Engineer: The target is an M67 family metallopeptidase from Actinomycetota: MEVPVRRDLRRRPRRGRGHARPRGLLVSLNIPAPLARDLVDHAERDFPNECCGMIGGRDGVAEVVYRATNIEASPFMYVIDPREQLRIMDEIDDAGLDLLAIYHSHTRSVAYPSRTDVELAFFPQVHYLIISLAERETPDLRAFRIARTTPPEDGITEVPVVVND

The starting antibody Fv, numbered sequentially along each chain, is: VH: QVQLVQSGAEVKKPGASVKVSCKASGYTRTWYNMHWVRQAPGQGLEWMGETYFRKGDTTYNEKFKGKATMTRDTSTSTAYMELSSLRSEDTAVYYCTIIIFAHLSQQYWGQGTLVTVSS VL: DIVMTQTPLSLSVTPGQPASISCRSSQSVLFLDVVNFLEWYLQKPGQSPKLLIYKASNRGSGVPDRFSGSGSGTDFTLKISRVEAEDVGVYYCFQTLQLPFTFGQGTKLEIK

Computed backbone of the complex, before any changes:
């Protein structure tokens, strides 16, 4: 079976967590300012090629950025080195964290998933974080879930990115 | 190497229950869905549902909701599927499987567990 | 439910000859006009199923290049360029776009 299937294709949110969470399936991706800078620095360092990597965290809060190698070495697409991907996933697991996000940069386009990004998305349960350098002086960070839905027409859902001091 | 090792064949009476286990031997990662697939004698394959191993979230084929209960134990790398209120039409081989399509596709299948329900 | 229909249901092939198996879905399995959630599996006699093809055309790890998948939307084909004795078994297509995920009824391949 292709990409792991989450219950969110047919899942109804459960109520029963102490204080109510905001409705509308909004789960923000919270990134401490130092880590947000690390992401932008990585994107700028690899420019004009797309950078990529992974983020470990818990409860929607980023804790560690793991830079990875884009083996395509391309300004148009990314492929995380498969051996690095496995190593990083093991490191996240050993740290007691979740794989919170997979990130890459767009060097000329806005922070929105391309057709190629959709084609290569294998993890419906993670956030796909995109750093756009289309405007180099004002990098833009946006996050998305890319998952099959029922009905399937809502396959890309933006998740708010909150950068915390 | 990595193997999915399932519990042995079971013979049950109608109305009983059975719990099939599937141990991911040599595989400690949790970033996967464990799928369950059944095959009645002489028939094709049928997807029953899946459990996301790290979090325990389960998605059922609606046909098996109420019949099957899928759980897992991360400390033993073992997934379970319990079938309740067994009927003769539940006679089948039950497979567990992990299939990962990331940039390195990986697949592992259990050997299958025959569950026979007879009066 | 998306119904997956395979043709033929049985196929007898001389070793070294090509084989072709069709799979049609009752609804498109193409996600966002980009990705076909269509897989092919082989179940050899007495064995568990094994993945051959994912996303309609990508070979799984270790799958010989004589296997190829093609098609999009609702019509898909598995081809074996030269059938070998080890290719005997039942071939299944499988969609993972929409719950419940569903298999085709299977195509049994035998050697003449």
């Amino acid at each position: 079976m292709e990409v792991p299937v989450r219950r969110d294709l047919r899942r109804r949110p459960r109520r029963g967590r102490g204080h109510a969470r905001p409705r509308g399936l909004l789960v923000s991706l919270n990134i401490p300012a130092p880590l947000a800078r690390d992401l932008v620095d990585h994107a700028e360092r690899d420019f004009p090629n797309e950078c990529c990597g992974m983020i470990g965290g818990r409860d929607g809060v980023a804790e560690v950025v793991y830079r990875a190698t884009n083996i395509e070495a391309s300004p148009f697409m990314y492929v995380i080195d498969p051996r690095e991907q496995l190593r990083i996933m093991d490191e996240i697991d050993d740290a007691g964290l979740d794989l919170l996000a997979i990130y890459h940069s767009h060097t000329r386009s806005v922070a929105y998933p391309s057709r190629t990004d959709v084609e290569l998305a294998f993890f419906p349960q993670v956030h796909y974080l995109i750093i756009s350098l289309a405007e180099r002086e004002t990098p833009d960070l946006r996050a998305f879930r890319i998952a099959r839905t029922t009905p399937p027409e809502d396959g890309i859902t933006e998740v708010p990115v909150v950068v915390n001091d | 190497q990595v193997q999915l090792v399932q519990s042995g064949a079971e013979v049950k009476k109608p109305g009983a229950s059975v719990k099939v286990s599937c141990k991911a031997s040599g595989y400690t990662r949790t970033w996967y869905n464990m799928h369950w697939v059944r095959q009645a004698p002489g028939q094709g394959l049928e997807w029953m549902g899946e459990t996301y191993f790290r979090k325990g979230d389960t998605t059922y084929n609606e046909k098996f909701k109420g019949k099957a209960t899928m759980t897992r134990d991360t400390s033993t790398s073992t997934a379970y599927m319990e079938l309740s209120s067994l009927r003769s039409e539940d006679t089948a081989v039950y497979y567990c499987t992990i299939i990962i399509f990331a940039h390195l596709s990986q697949q592992y299948w259990g050997q299958g567990t025959l569950v026979t329900v007879s009066s | 439910d998306i119904v997956m229909t395979q043709t033929p249901l049985s196929l007898s092939v001389t070793p070294g000859q090509p084989a072709s198996i069709s799979c049609r879905s009752s609804q498109s399995v193409l996600f966002l006009d980009v990705v076909n959630f269509l897989e092919w599996y082989l179940q050899k006699p007495g064995q568990s199923p094994k993945l051959l093809i994912y996303k309609a055309s990508n070979r799984g790890s270790g799958v010989p290049d004589r296997f190829s998948g093609s098609g999009s939307g609702t019509d898909f084909t598995l081809k074996i360029s030269r059938v070998e004795a080890e290719d005997v078994g039942v071939y299944y297509c499988f969609q993972t776009l929409q719950l419940p995920f569903t298999f085709g009824q299977g195509t049994k391949l035998e050697i003449k």

Analyst: All structures and binding outcomes here come from prediction, not measurement.

Engineer: What does heavy Asn33→Tyr + light Phe101→Tyr do?

Analyst: Computed binding goes down sharply. Heavy Asn33 has no stable contact, and light Phe101 only grazes target Arg148. With both tyrosines the complex cannot be placed reliably, so contacts offer no explanation.

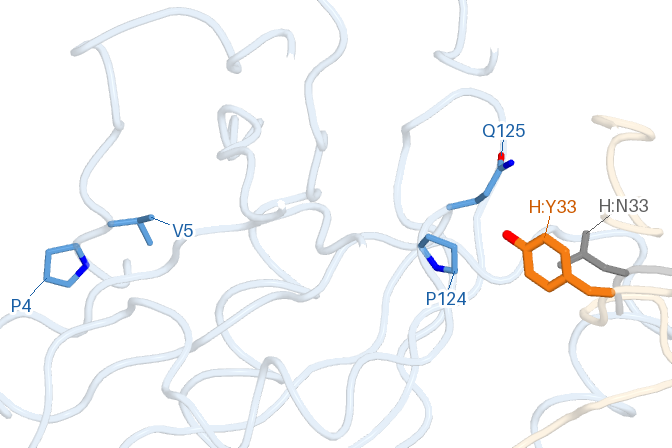
Heavy Asn33→Tyr near target Pro124 and Gln125, with the old side chain gray, the new one orange and target residues blue. Throughout, dashed lines are the polar contacts of just the one model drawn; the text follows the consensus of the predictions, so the two can differ.

Engineer: And heavy Thr59→Val + heavy Leu104→Pro?

Analyst: Predicted binding is much weaker, with no trustworthy pose. Neither original residue holds the target steadily. Proline might distort CDR-H3, but its effect cannot be separated from the valine's.

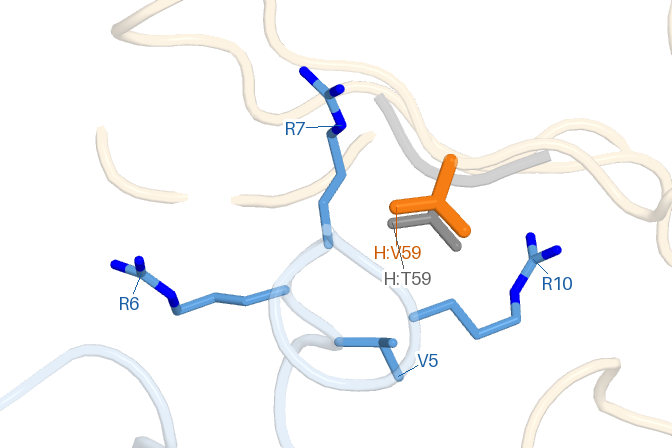
Heavy Thr59→Val, overlaid on the earlier pose, with target Val5, Arg6, Arg7 and Arg10.

Engineer: What about heavy Arg29→Tyr + light Phe37→Ile?

Analyst: Computed binding falls steeply, and the placement becomes uncertain. In CDR-H1, Arg29 forms a salt bridge with target Asp90; in CDR-L1, Phe37 rests against target Arg148. The design gives up that charge and that ring together, so either could matter.

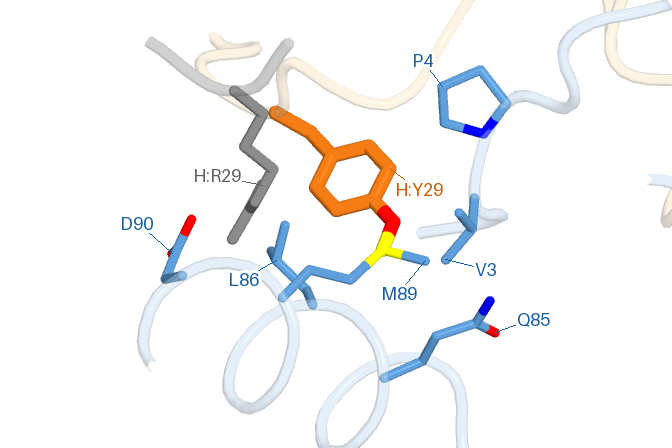
Heavy Arg29→Tyr with target Leu86, Met89 and Asp90.

Engineer: How does heavy Ile99→Leu + heavy Leu104→Tyr + light Leu99→Tyr fare?

Analyst: Predicted binding is far weaker. Neither position 99 has a lasting contact before or after. Heavy Tyr104 adds a hydrogen bond to target Gln85 and packing against Leu86, where leucine had neither, and the pose moves. These gains don't explain the drop.

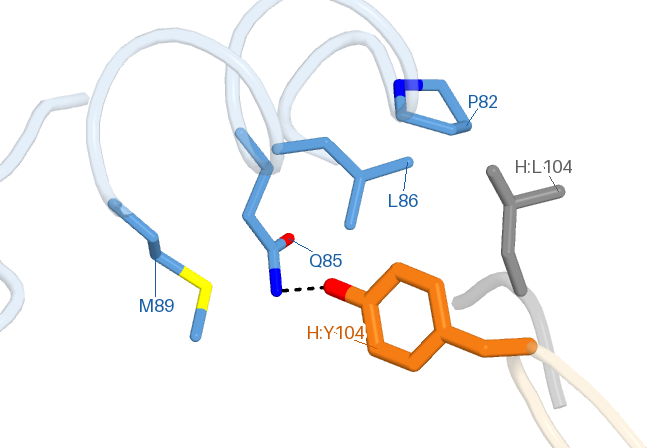
Heavy Leu104→Tyr with target Pro82, Gln85, Leu86 and Met89.

Engineer: What happens with heavy Ala102→Thr + heavy His103→Gln?

Analyst: Computed binding goes up, making this the working design. In CDR-H3, Ala102 only brushes target Gln85 and Phe123, whereas the larger threonine sits against helix residues Gln85 and Leu86. His103 has no regular partner, but glutamine lies against target Val79 and Phe122, and its side chain is well suited to the hydrogen bond formed with the Ile80 backbone.

Heavy Phe101 also gains a backbone hydrogen bond to target Gln85, and heavy Arg29 gains salt bridges to Asp93 and Asp94. The pair seems to seat the loop better.

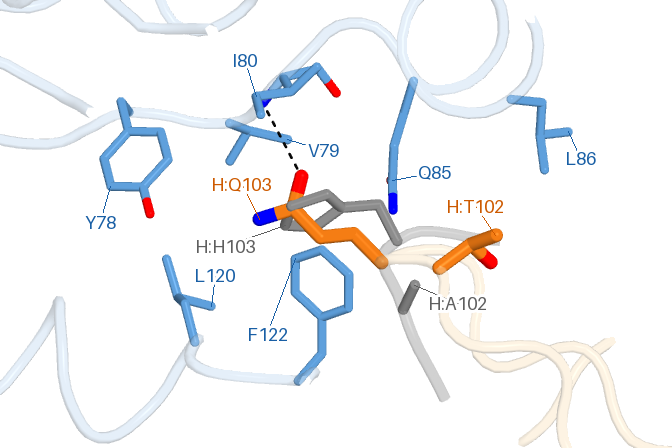
Heavy Ala102→Thr + heavy His103→Gln with target Val79, Ile80, Gln85, Leu86 and Phe122.

Engineer: From there, what about heavy Thr102→Ile + light Lys55→Tyr + light Leu97→Trp?

Analyst: Predicted binding is much weaker, and no dependable pose emerges. Three contacting residues change: heavy Thr102 on the target helix, light Lys55, which hydrogen-bonds to the target Glu119 backbone, and light Leu97 against target Arg148. The bulkier replacements may not fit.

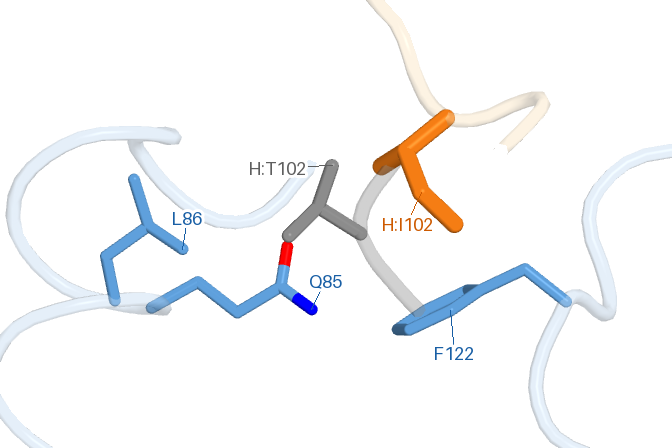
Heavy Thr102→Ile, overlaid on the earlier pose, with target Gln85, Leu86 and Phe122.

Engineer: And heavy Trp31→Lys + light Leu97→Tyr?

Analyst: Computed binding drops heavily, without a credible pose. Heavy Trp31 covers hydrophobic target residues Met89, Leu99 and Phe123, a patch that a slim, charged lysine probably suits poorly. Light Leu97 also becomes aromatic again, though, so the cause remains open.

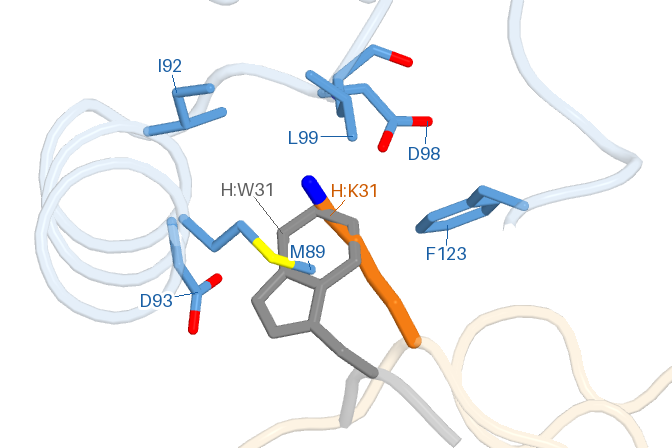
Heavy Trp31→Lys, overlaid on the earlier pose, with target Met89, Leu99 and Phe123.

Engineer: What comes of heavy Ile99→Thr + light Phe37→Asp?

Analyst: Predicted binding is stronger, and both substitutions enter the working design. Light Asp37 replaces ring packing on target Arg148 with a salt bridge. Heavy position 99 still has no steady contact. As the pose shifts, heavy Phe101 reaches target Pro124, while light Thr96 and Leu97 lose their backbone hydrogen bond and packing, respectively, with Arg148. Charge pairing plausibly helps, though threonine could contribute indirectly.

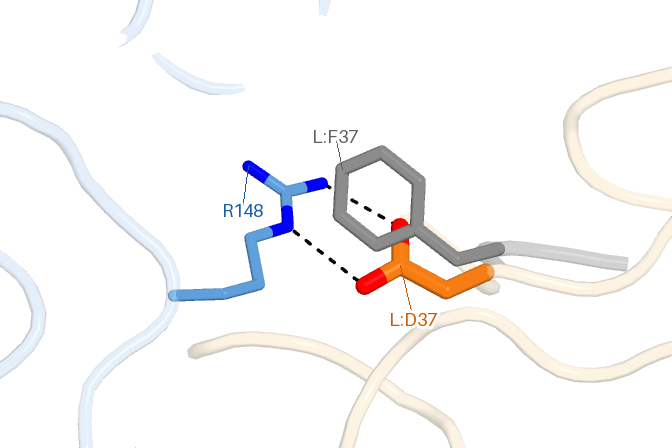
Light Phe37→Asp with target Arg148.

Engineer: How about heavy Arg29→Lys + heavy Thr102→Pro + light Leu32→Phe?

Analyst: Computed binding goes down a long way. Heavy Lys29 keeps the salt bridge to target Asp90 and adds Asp93, and heavy Pro102 lies against Gln85, Met89, Phe122 and Phe123. Light Phe32 trades target Glu153, Gly155 and Ile156 for Arg115, Val118 and Pro152. But the pose moves, and heavy Phe101 and Gln103 lose their hydrogen bonds to target Gln85 and Ile80. Proline may unsettle its neighbours.

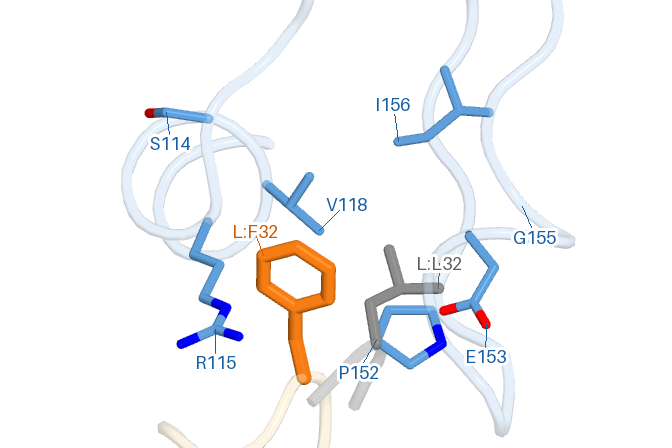
Light Leu32→Phe with target Arg115, Val118, Pro152, Glu153 and Ile156.

Engineer: What does light Phe31→Tyr + light Val35→Ile + light Leu97→Arg give?

Analyst: Much weaker predicted binding. Light Tyr31 hydrogen-bonds to the target Ala147 backbone but gives up phenylalanine's packing on Ile146 and Gly155. Light Ile35 touches target Val118 as well as Glu119. Light Arg97 swaps packing on target Pro152 for hydrogen bonds to Thr149 and Thr150. In the shifted pose, the polar gains may not repay the lost packing.

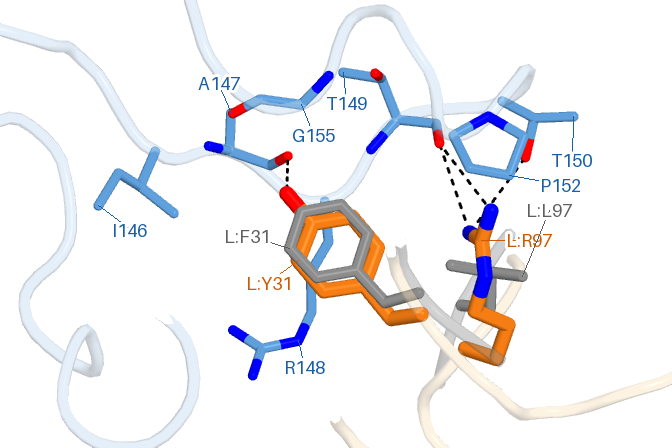
Light Phe31→Tyr + light Leu97→Arg with target Ile146, Ala147, Thr149, Thr150 and Pro152.

Engineer: And heavy Tyr52→Phe + light Val34→Gln?

Analyst: Here computed binding falls sharply. Heavy Phe52 stays against target Gln125 and adds Pro124. Light Gln34 keeps target Arg115 but leaves valine's partners Val118 and Glu119, hydrogen-bonding to Thr116 instead. The binder shifts, and light Phe31 loses target Ile146, Ala147 and Gly155. A compact nonpolar residue at light 34 may help seat CDR-L1.

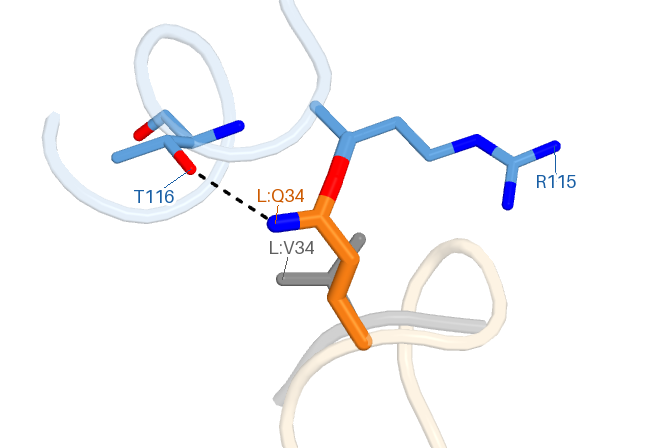
Light Val34→Gln with target Arg115 and Thr116, the old binder overlaid on the new pose.

Engineer: What about heavy Arg29→Trp + light Leu32→Asn?

Analyst: Predicted binding is far weaker, leaving the pose unresolved. Heavy Arg29 contacts target Leu86 and Asp90, and light Leu32 nestles against Glu153, Gly155 and Ile156. Tryptophan cannot make the salt bridge, and asparagine offers less nonpolar surface; either might contribute.

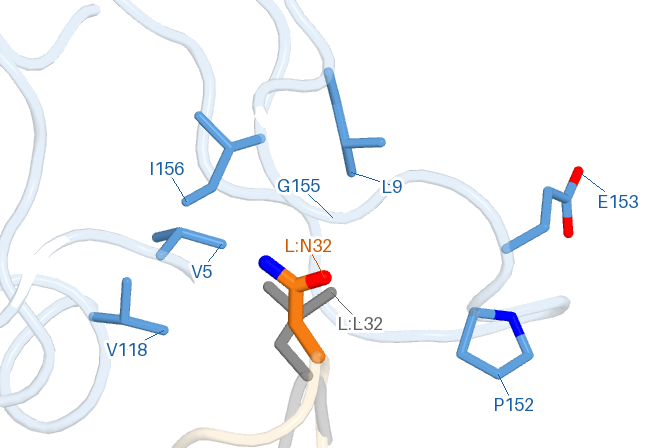
Light Leu32→Asn with target Glu153, Gly155 and Ile156.

Engineer: How does heavy Phe101→Ile + light Asp37→Thr compare?

Analyst: Computed binding goes down. Heavy Ile101 meets target Phe122 and Phe123, but lacks phenylalanine's Pro124 contact and the backbone hydrogen bond to Gln85. Light Thr37 touches target Arg148 without a salt bridge. That fits a preference for an acid there, without isolating it.

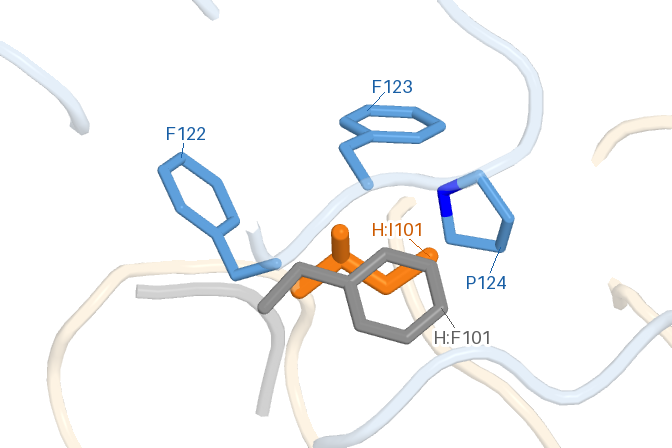
Heavy Phe101→Ile with target Phe122, Phe123 and Pro124.

Engineer: And heavy Arg29→Asn + heavy Asp57→Val + heavy Phe101→Ala?

Analyst: Predicted binding is weaker, in a shifted pose. Heavy Asn29 reduces the salt bridge with target Asp90 to a hydrogen bond, and heavy 57 has no stable contact either way. Heavy Ala101 keeps target Gln85 and Phe123 but loses Pro124. Both designs lacking this ring fall behind, suggesting it is useful.

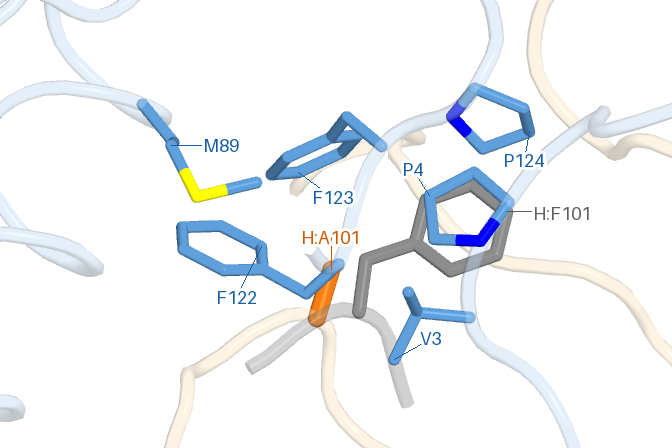
Heavy Phe101→Ala with target Phe122, Phe123 and Pro124.

Engineer: What happens with heavy Arg29→Ile + heavy Gln106→Glu + light Leu99→Ser?

Analyst: Computed binding goes up, so this becomes the working design. None of the new residues contacts the target steadily, and Arg29's hold on target Leu86 and Asp90 disappears. As the pose shifts, heavy Thr30 settles against target Asp93, while heavy Trp31 gains Asp98 and a hydrogen bond to the Met89 backbone. Target contacts with Phe123 by Trp31, Pro124 by heavy Phe101 and Ile80 by heavy Gln103 are lost.

The benefit may come from reseating CDR-H1. The Asp90 salt bridge appears dispensable, so its loss alone is a poor explanation for earlier drops.

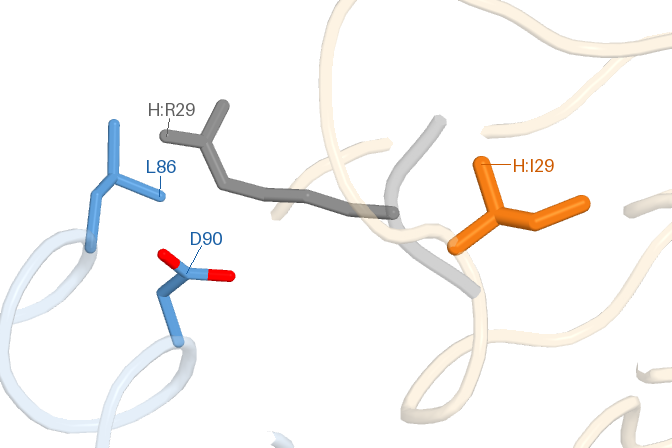
Heavy Arg29→Ile with target Leu86 and Asp90.

Engineer: Which design is best overall?

Analyst: That one, with a confidently modelled interface and much stronger predicted binding than the start. It carries heavy Arg29→Ile + Ile99→Thr + Ala102→Thr + His103→Gln + Gln106→Glu, and light Phe37→Asp + Leu99→Ser.

Its sequence is: VH: QVQLVQSGAEVKKPGASVKVSCKASGYTITWYNMHWVRQAPGQGLEWMGETYFRKGDTTYNEKFKGKATMTRDTSTSTAYMELSSLRSEDTAVYYCTITIFTQLSEQYWGQGTLVTVSS VL: DIVMTQTPLSLSVTPGQPASISCRSSQSVLFLDVVNDLEWYLQKPGQSPKLLIYKASNRGSGVPDRFSGSGSGTDFTLKISRVEAEDVGVYYCFQTLQSPFTFGQGTKLEIK

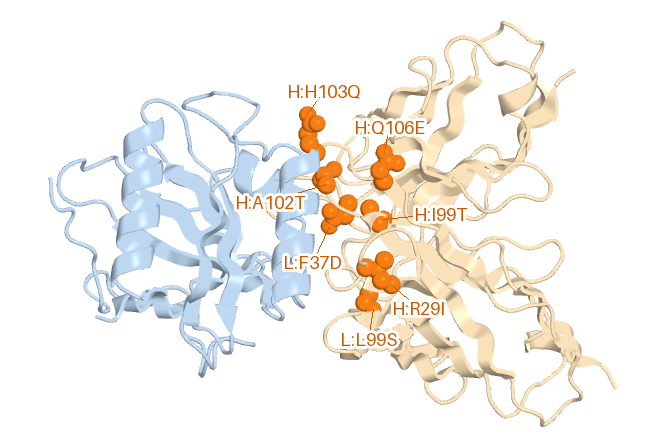
The final complex, with the target pale blue, the binder pale orange and side chains that differ from the start as orange spheres.

Engineer: So what does this target want from a binder?

Analyst: On the heavy chain, the predictions favor a broad aromatic at 31 over target Met89, Ile92 and Leu99, with positive Arg54 and Lys55 facing the acidic Asp93 and Asp98 patch. In CDR-H3 they favor Phe101 against target Phe122 and Phe123, compact Thr102 on the Gln85 and Leu86 helix, and Gln103 reaching Val79.

On the light chain, they favor nonpolar Phe31, Leu32 and Val34 across target Val118, Ile146 and Ile156, Leu97 against Pro152, and an acid at 37 opposite Arg148.

They disfavor designs with proline in CDR-H3, aromatics at light 97, or polar groups that displace CDR-L1 packing. Since substitutions always come in groups, these preferences are inferences, and extra contacts alone do not ensure stronger predicted binding.